# Reading a nanobody interface on SH2 domain-containing adapter protein F

The starting design is a 125-residue nanobody that meets its target, SH2 domain-containing adapter protein F, mainly through its CDR3 loop.

Target sequence: MGGLDSEGPGRDVLFLSLILSWYHGAISRTDAENLLRLCKEASYLVRNSETSKNDFSLSLKSSQGFMHMKLSRTKEHKYVLGQNSPPFSSVPEIVHHYASRKLPIKGAEHMSLLYPVAIRTL

Starting nanobody: QVQLVESGGGVVQPGRSLRLSCAASGSISSINVMGWYRQAPGKQRELVASIEKKNGKTNYADSVKGRFTISRDNSKNTMYLQMNSLKPEDTAVYYCYANYFAGVEFEDSTDNKYWGQGTQVTVSS

Co-folded model of the target and the binder:
């Protein structure tokens, strides 16, 4: 329930977007791709999962196309980015951790989460 | 830019074996994972087996562990699925796939993959 903080996901998306510039709430996969289309490699955003309550998607521009990766809650109420990520208490911790470290994804080891796409970007 | 061609499917009786092949061509140097999915009528496509290119790490669905073996022949850019002790529930279209990325779960299981055309495996008396 608290993927965006320890208190849970009950907060307004507009409030969270003011604090977490990369969080777009309930936008669609297609909307995310439209926002990322003209962005450079390593541009990213986080959005709600369209299919799983309490899960999120990390949408990332790569030279191999768009990547829409699950940020899934574990049974221990932690979040991971794939199989090689340590568990984190929240999605903001994942984003912070990989802003300065290479992604734990083979084929994407050259990238970090460098360029957040803000909800108010033109 | 990656082409995958499957072969080896067919109709067999329960308890028999088949070997599927998947030949890869094109821009294959950047592929990190190859493997097999299957789809039975009315069901979602499910992972059967995968193999990582560099370290040879394999992963198998629980339903096929001990019966199926995935392997690669790097000299021929070909991947194989040896399917032993086949059961009627193994009946499906089997799809070879390749992926530039490993170690991440995508929103859709078919995301960021190249796919073969599929080969039918039917296990029936």
């Amino acid at each position: 329930m608290g993927g965006l903080d320890s208190e849970g996901p009950g907060r307004d998306v507009l409030f969270l977007s003011l604090i977490l510039s990369w969080y777009h709430g309930a936008i669609s996969r297609t909307d995310a791709e439209n926002l990322l289309r003209l962005c450079k490699e390593a541009s990213y955003l986080v959005r709600n999962s369209e299919t799983s309550k309490n899960d999120f998607s990390l949408s990332l521009k790569s030279s191999q196309g768009f990547m829409h990766m699950k940020l899934s809650r574990t049974k221990e109420h932690k979040y991971v980015l794939g199989q090689n990520s340590p568990p984190f208490s929240s999605v903001p911790e994942i984003v912070h951790h990989y802003a300065s470290r290479k992604l734990p994804i083979k084929g994407a080891e050259h990238m970090s989460l460098l360029y957040p796409v803000a909800i108010r970007t033109l | 830019q990656v082409q995958l061609v499957e072969s080896g499917g067919g109709v067999v009786q329960p308890g028999r074996s088949l070997r599927l092949s998947c030949a890869a061509s094109g821009s294959i140097s950047s592929i990190n994972v190859m493997g097999w999915y299957r789809q039975a009528p009315g069901k979602q496509r499910e992972l059967v087996a995968s193999i990582e290119k560099k370290n040879g790490k394999t992963n198998y669905a629980d339903s096929v562990k001990g019966r199926f073996t995935i392997s690669r022949d790097n000299s021929k850019n070909t991947m194989y699925l040896q399917m032993n002790s086949l059961k009627p529930e193994d009946t499906a279209v089997y799809y070879c796939y390749a992926n530039y990325f490993a170690g991440v779960e995508f929103e859709d299981s078919t995301d960021n993959k190249y796919w073969g055309q599929g080969t039918q495996v039917t296990v029936s008396s």

Numbering runs sequentially along each chain, without an antibody scheme. All structures and effects on binding here are computed, not measured.

The binder's CDR3 pairs its backbone with target His68 and Lys70, while binder Phe101, Val104 and Phe106 cover target Met67, Met69 and Ile105. Binder Glu107 forms salt bridges with target Arg29 and Arg47. Each step applies swaps to the current lead, the best nanobody so far, and is compared with it.

## Step 1

Q: Binder Ala102 rests on target Lys106 and shares a backbone hydrogen bond with it. Binder Glu105 holds target Lys70 through backbone pairing, packing and a salt bridge. What does A102G+E105I do to these CDR3 positions?

A: The variant is far less likely to bind, by the model, which cannot place it reliably. Glycine may loosen the loop, and isoleucine cannot form the salt bridge, but their effects are not separated.

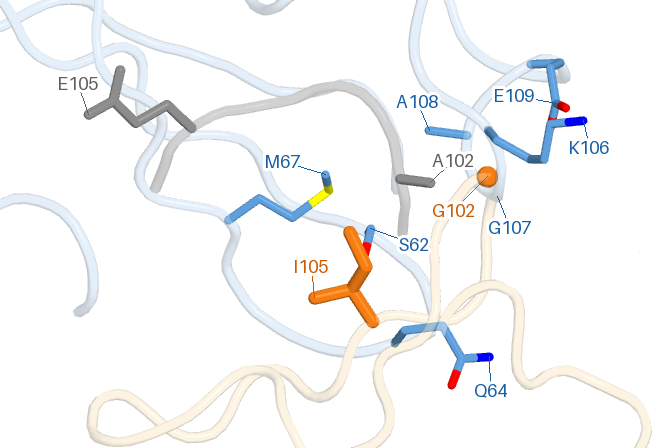
A102G+E105I near target Met67 and Lys106, with old side chains gray, new ones orange and target residues blue. Dashes in these pictures mark polar contacts in a single prediction; only those that persist from model to model count as bonds in the text.

## Step 2

Q: In CDR3, Gly103 makes a backbone hydrogen bond with target Gln83, and Asp111 pairs with target Arg29. How does G103Y+D111A fare?

A: The predicted effect is strongly negative, and no dependable pose emerges. Tyrosine may crowd a turn suited to glycine, while alanine removes a charge partner for the arginine.

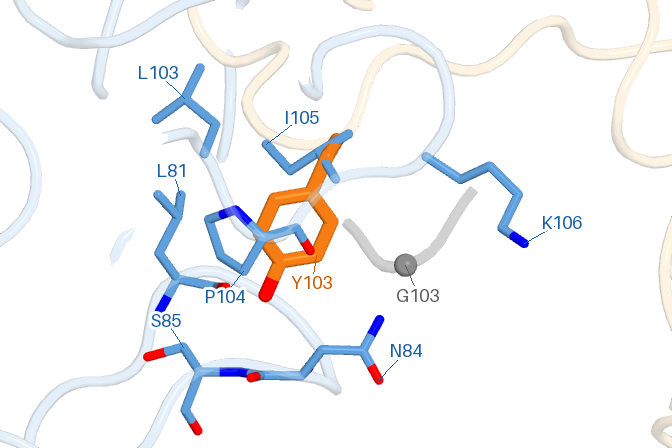
G103Y beside target Leu81, Asn84 and Pro104.

## Step 3

Q: Binder Ala102 and Gly103 bond to the backbone of target Lys106 and Gln83, and Phe106 covers target Met67 and Met69. What follows from A102W+G103Q+F106W?

A: Binding is predicted to be much weaker, with the placement uncertain. All three side chains grow, possibly beyond the room this stretch of CDR3 has.

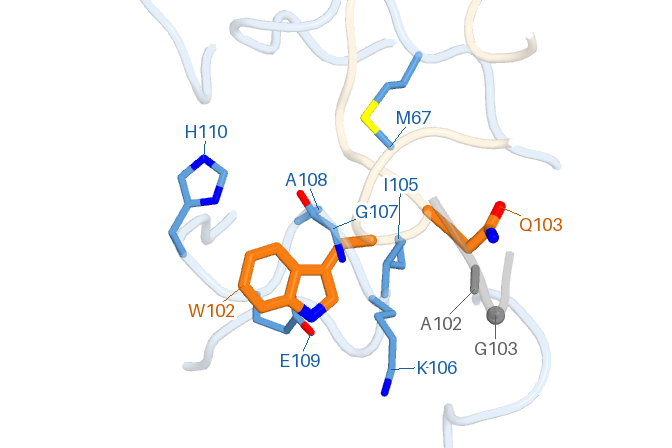
A102W+G103Q near target Ile105, Lys106 and Gly107.

## Step 4

Q: Late in CDR3, Asn112 hydrogen-bonds to the backbone of target Phe66, and Lys113 has no lasting contact. What about N112F+K113A?

A: This design is predicted to bind more tightly and becomes the current lead. Phe112 lies across target Gln64, Gly65, Phe66 and Met67, while Ala113 stays off the target. Binder Lys57 gains a hydrogen bond to target Asn84 and Tyr100 reaches target Gly107, though Glu107 loses its bond to target Ser57. The ring's broad coverage plausibly explains the gain, but K113A may contribute.

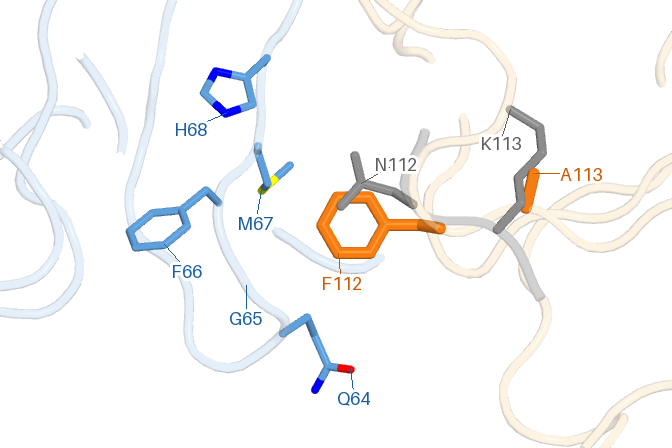
N112F+K113A with target Gln64, Gly65, Phe66 and Met67.

## Step 5

Q: Binder Phe101 nestles among target Gln64, Met67, Ile105, Gly107 and Ala108. Phe106 covers the two target methionines, and Asp111 pairs with target Arg29. What is expected of F101Y+F106Y+D111E?

A: The swaps are predicted to be very harmful, leaving no trustworthy pose. Burying new hydroxyl groups against a largely nonpolar patch may be costly, and the longer acid may misalign the salt bridge.

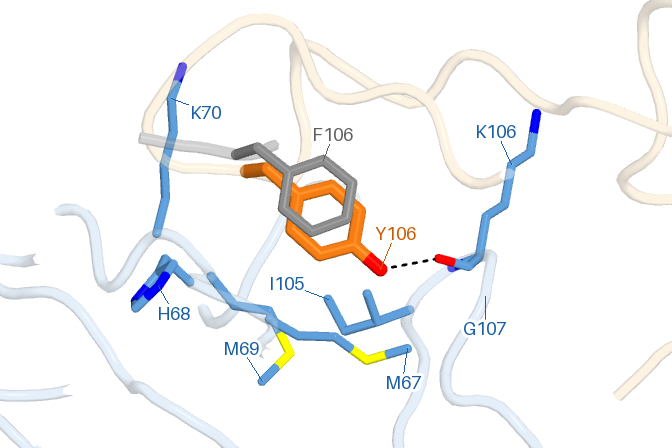
F106Y beside target Met67, Met69 and Ile105.

## Step 6

Q: Val33 in CDR1 makes no regular contact, Asn55 in CDR2 grazes target Lys106, and Glu105 still holds target Lys70. How does V33A+N55D+E105I compare?

A: It is more likely to bind, by the model, and takes over as the current lead. Binder Ile105 keeps the backbone bond and lies against target Lys70 and Gln83; Ala33 and Asp55 have no steady partners. Binder Glu52 gains a hydrogen bond to target Asn84, while the links from Val104 to target Gln83 and Glu107 to target Arg29 disappear.

Nonpolar packing may replace the Lys70 salt bridge. Since E105I also appears in step 1, suspicion there shifts toward A102G, although the backgrounds differ.

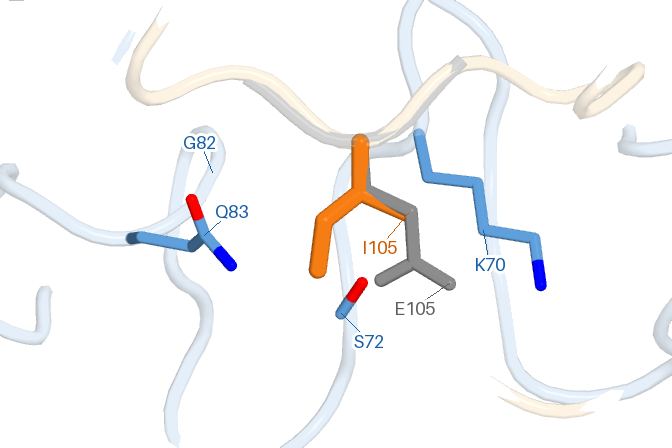
E105I with target Lys70, Gly82 and Gln83.

## Step 7

Q: Binder Phe101 sits by target Met67 and Ile105, followed by Ala102 and Gly103, bonded to target Lys106 and Gln83. What does F101W+A102W+G103H bring?

A: The model finds binding much less likely and settles on no clear arrangement. As in step 3, added bulk may keep the loop's backbone from reaching its partners.

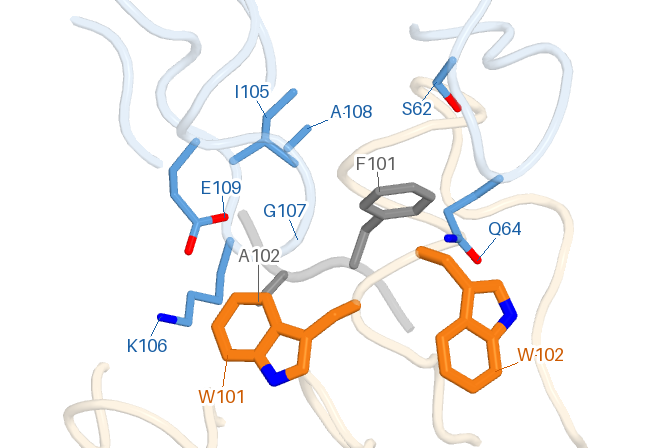
F101W+A102W near target Gln64, Ile105 and Lys106.

## Step 8

Q: Lys54 in CDR2 leans on target Lys106. Glu107 pairs with target Arg47, lies near the like-charged Glu50 and bonds to the backbone of Glu50 and His68. Phe112 covers target Gln64 through Met67. What happens with K54R+E107L+F112S?

A: Predicted binding falls sharply, and the pose is unresolved. Leucine cannot balance the arginine's charge and serine offers little surface, so two anchors may be lost together.

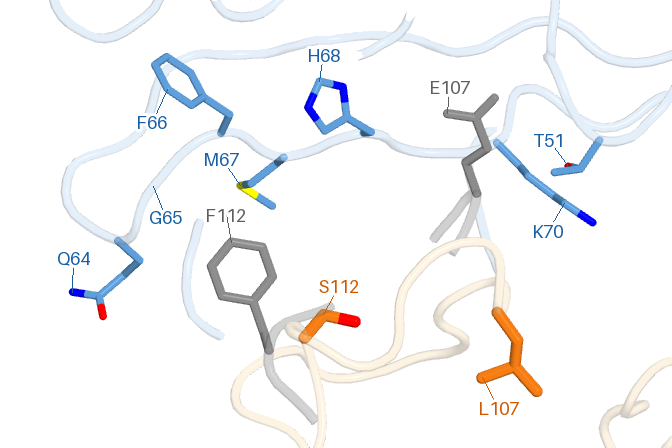
E107L+F112S near target Phe66, Met67 and His68.

## Step 9

Q: Ser50 in CDR2 hydrogen-bonds to target Gln83, binder Ile105 lies on target Lys70 and Gln83, and Asp108 brushes target Arg29. How does S50G+I105D+D108G do?

A: A large negative effect is predicted, without a credible pose. Glutamate is tolerated at binder position 105, so charge alone is an unlikely cause. Aspartate may be too short, or the glycines may cost a hydrogen bond and loop rigidity.

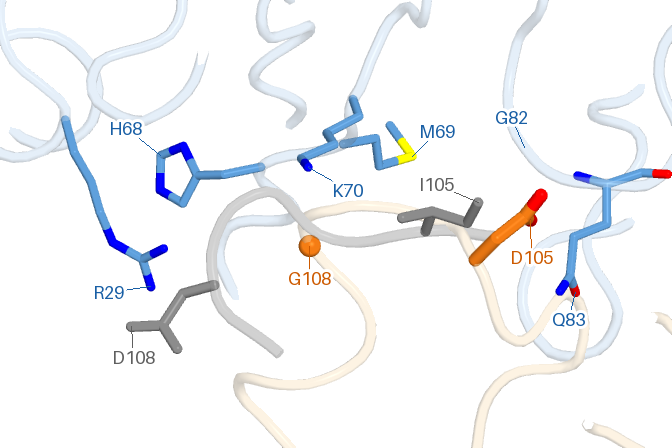
I105D+D108G near target Arg29, Lys70 and Gln83.

## Step 10

Q: Asn32 in CDR1 and Lys54 in CDR2 both rest against target Lys106. What is the effect of N32V+K54L?

A: The variant is predicted to bind far more weakly. Val32 only skims the lysine, Leu54 loses steady contact, and the nanobody shifts. Binder Glu52, Asn59 and Asp62 part from target Asn84, Gln83 and Lys75, respectively. Nonpolar side chains may suit this charged edge poorly, with consequences across the interface.

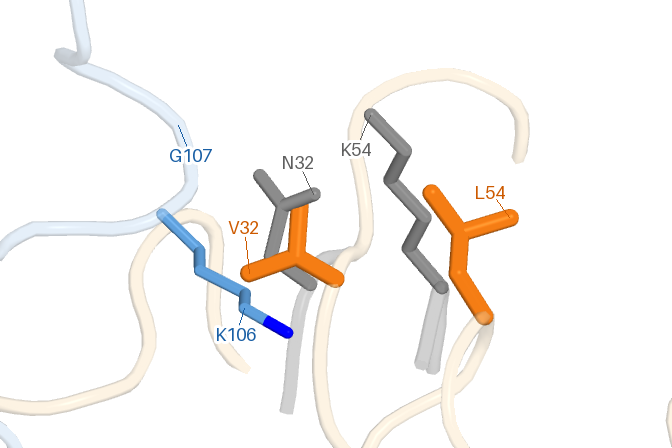
N32V+K54L with target Lys106 and Gly107.

## Step 11

Q: Binder Ile105 touches target Lys70 and Gln83, and Phe112 spans target Gln64 through Met67. Where does I105A+F112I leave the design?

A: It is much less likely to bind, by the model. Ala105 touches only target Gly82, losing the backbone bond to Lys70, and Ile112 has no stable contact. Binder Thr110 gains a hydrogen bond to target Arg29, but the same three peripheral contacts vanish as in step 10. Reach and shape seem to matter beyond being nonpolar.

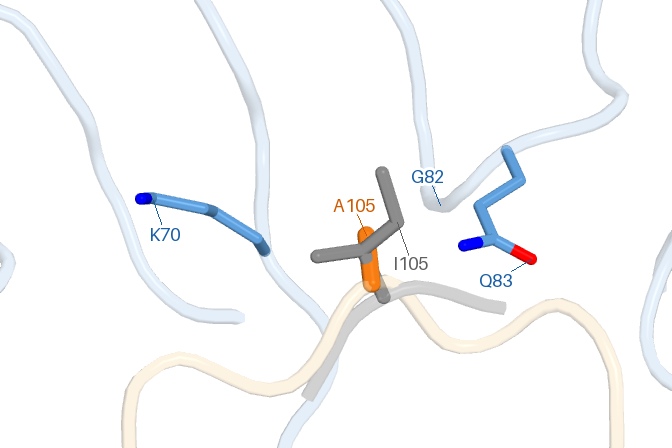
I105A beside target Lys70, Gly82 and Gln83.

## Step 12

Q: Binder Ser50 and Gly103 both hydrogen-bond to target Gln83, while Phe112 lies over target Gly65 and its neighbors. What comes of S50E+G103D+F112V?

A: The combination is predicted to be severely harmful, and its placement is unreliable. Two larger, acidic residues may crowd the glutamine, while valine probably covers less than the ring.

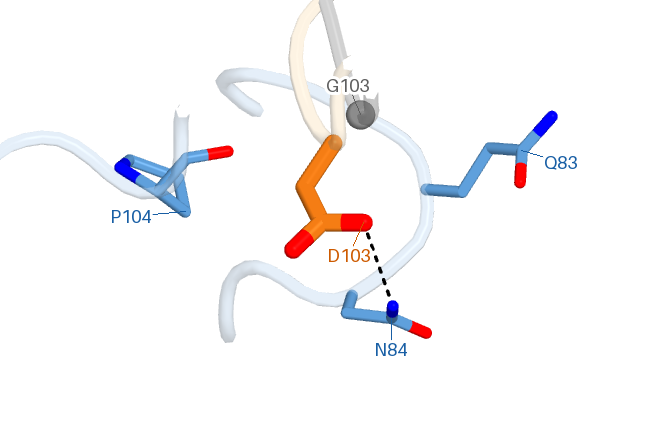
G103D near target Gln83, Asn84 and Pro104.

## Step 13

Q: Binder Asn32 touches target Lys106, Asn59 in CDR2 touches target Gln83, and Phe101 sits by target Met67 and Ile105. How is N32Q+N59Q+F101I rated?

A: Much weaker binding is predicted, with no convincing pose. Isoleucine may fill the flat ring's space badly, though either lengthened amide could share the blame.

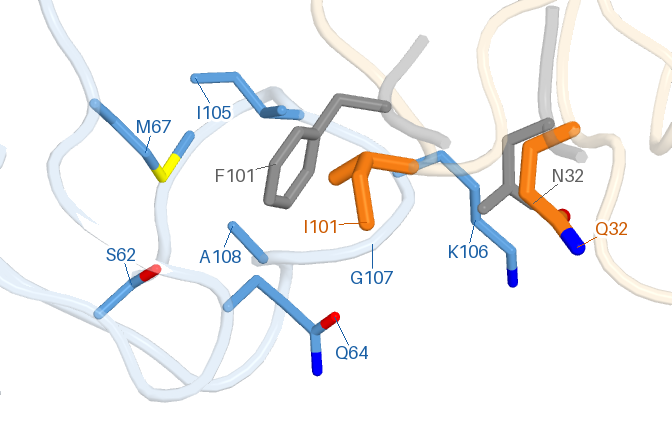
F101I+N32Q near target Met67, Ile105 and Lys106.

## Step 14

Q: Binder Tyr100 contacts target Gln64 and Gly107, Val104 contacts target Met69 and Ile105, and Phe112 covers target Gln64 through Met67. What does Y100P+V104K+F112W yield?

A: The modelled chance of binding drops steeply, and no pose is well supported. Proline may distort CDR3, lysine brings charge to a nonpolar patch, and tryptophan may be oversized.

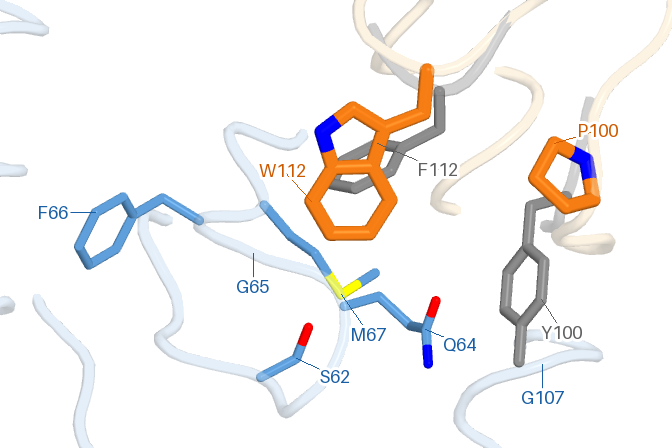
F112W+Y100P near target Gln64, Phe66 and Gly107.

## Step 15

Q: Binder Asn32 meets target Lys106, Lys57 in CDR2 hydrogen-bonds to target Asn84, and Phe101 lies against target Met67 and Ile105. What results from N32Q+K57H+F101Q?

A: The predicted effect is heavily negative, and the complex is poorly defined. Glutamine may be too polar for the ring's site, and histidine too short to reach the asparagine. N32Q recurs from step 13, so it also remains a suspect.

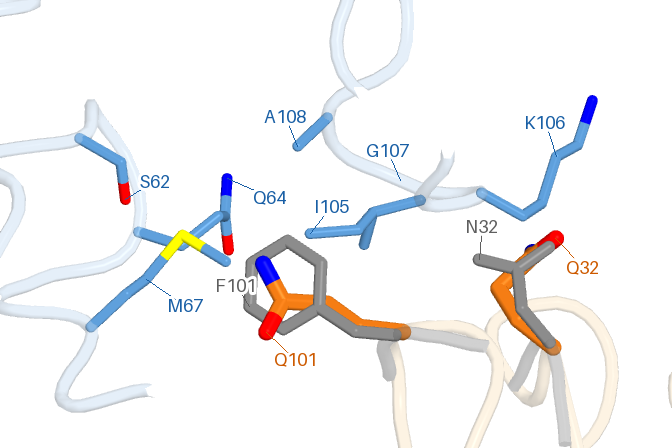
F101Q+N32Q near target Gln64, Met67 and Lys106.

## Step 16

Q: Ile28 in CDR1, Lys53 in CDR2 and Ser109 in CDR3 have no persistent target contacts. What does I28L+K53T+S109A do?

A: The swaps are predicted to be helpful and are carried into the current lead. None of the new residues steadily touches the target either, so the contacts do not explain the gain.

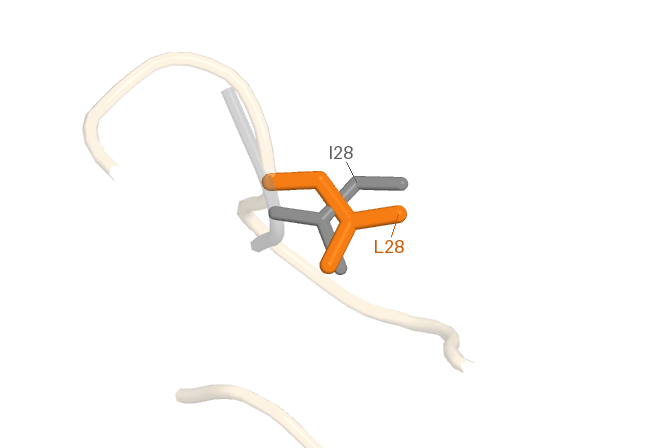
I28L, with no target residue near enough to draw.

## Step 17

Q: Binder Asn32 rests on target Lys106, Lys54 now has no steady partner, and Tyr100 touches target Gln64 and Gly107. How does N32K+K54G+Y100R turn out?

A: It is predicted to bind more weakly, so the current lead stays. Lys32 touches target Lys106 and Gly107, Arg100 hydrogen-bonds to target Gln64, and Gly54 makes no lasting contact. Binder Gly103, Val104 and Glu107 gain links to target Asn84, Leu81 and Arg29, respectively. However, Glu107 loses its bond to target Glu50, and Phe112 leaves target Gln64 and Gly65. Reduced aromatic packing and added positive charge near the target lysine may outweigh the gains.

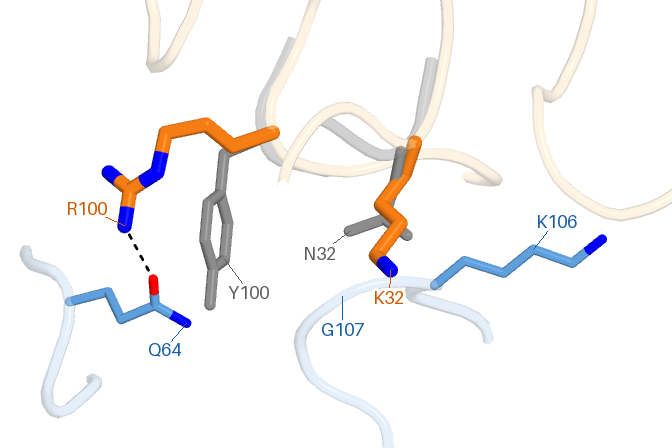
Y100R+N32K with target Gln64, Lys106 and Gly107.

## What the target wants

The best design comes from step 16 and carries I28L+V33A+K53T+N55D+E105I+S109A+N112F+K113A. By the model, it is far more likely to bind than the start, and its interface is confidently placed.

Final nanobody: QVQLVESGGGVVQPGRSLRLSCAASGSLSSINAMGWYRQAPGKQRELVASIETKDGKTNYADSVKGRFTISRDNSKNTMYLQMNSLKPEDTAVYYCYANYFAGVIFEDATDFAYWGQGTQVTVSS

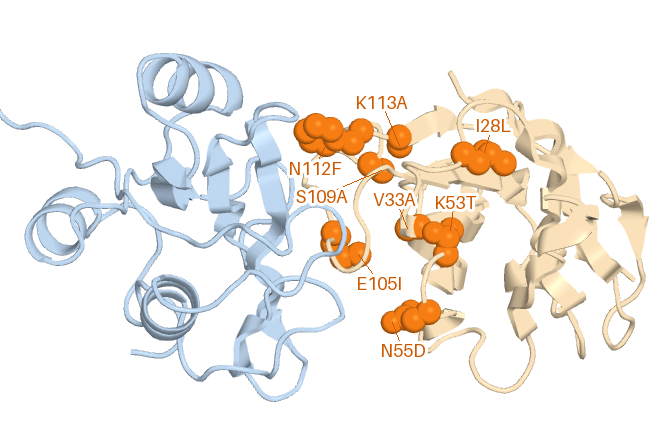
The final complex, with target pale blue, binder pale orange and changed side chains as orange spheres.

The predictions favor a CDR3 whose backbone bonds to target His68, Lys70, Gln83 and Lys106, with small residues at binder positions 102 and 103. Binder Phe101, Val104 and Phe106 cover the target's nonpolar Met67, Met69 and Ile105. Alongside them, binder Ile105 lies on target Lys70 and Gln83, and Tyr100 and Phe112 flank target Gln64.

The favored rim is polar. Binder Glu107 and Asp111 meet target Arg47 and Arg29, Asp62 meets target Lys75, and in the final model Glu52 and Asp55 both pair with target Lys106. Binder Ser50 and Lys57 hydrogen-bond to target Gln83 and Asn84.

Because swaps always come in groups, individual preferences remain inferences. With that caution, the predictions argue against bulk at binder positions 102 and 103, short side chains at 105, stripping the acids from 107 or 111, and replacing the phenylalanines at 101, 106 or 112.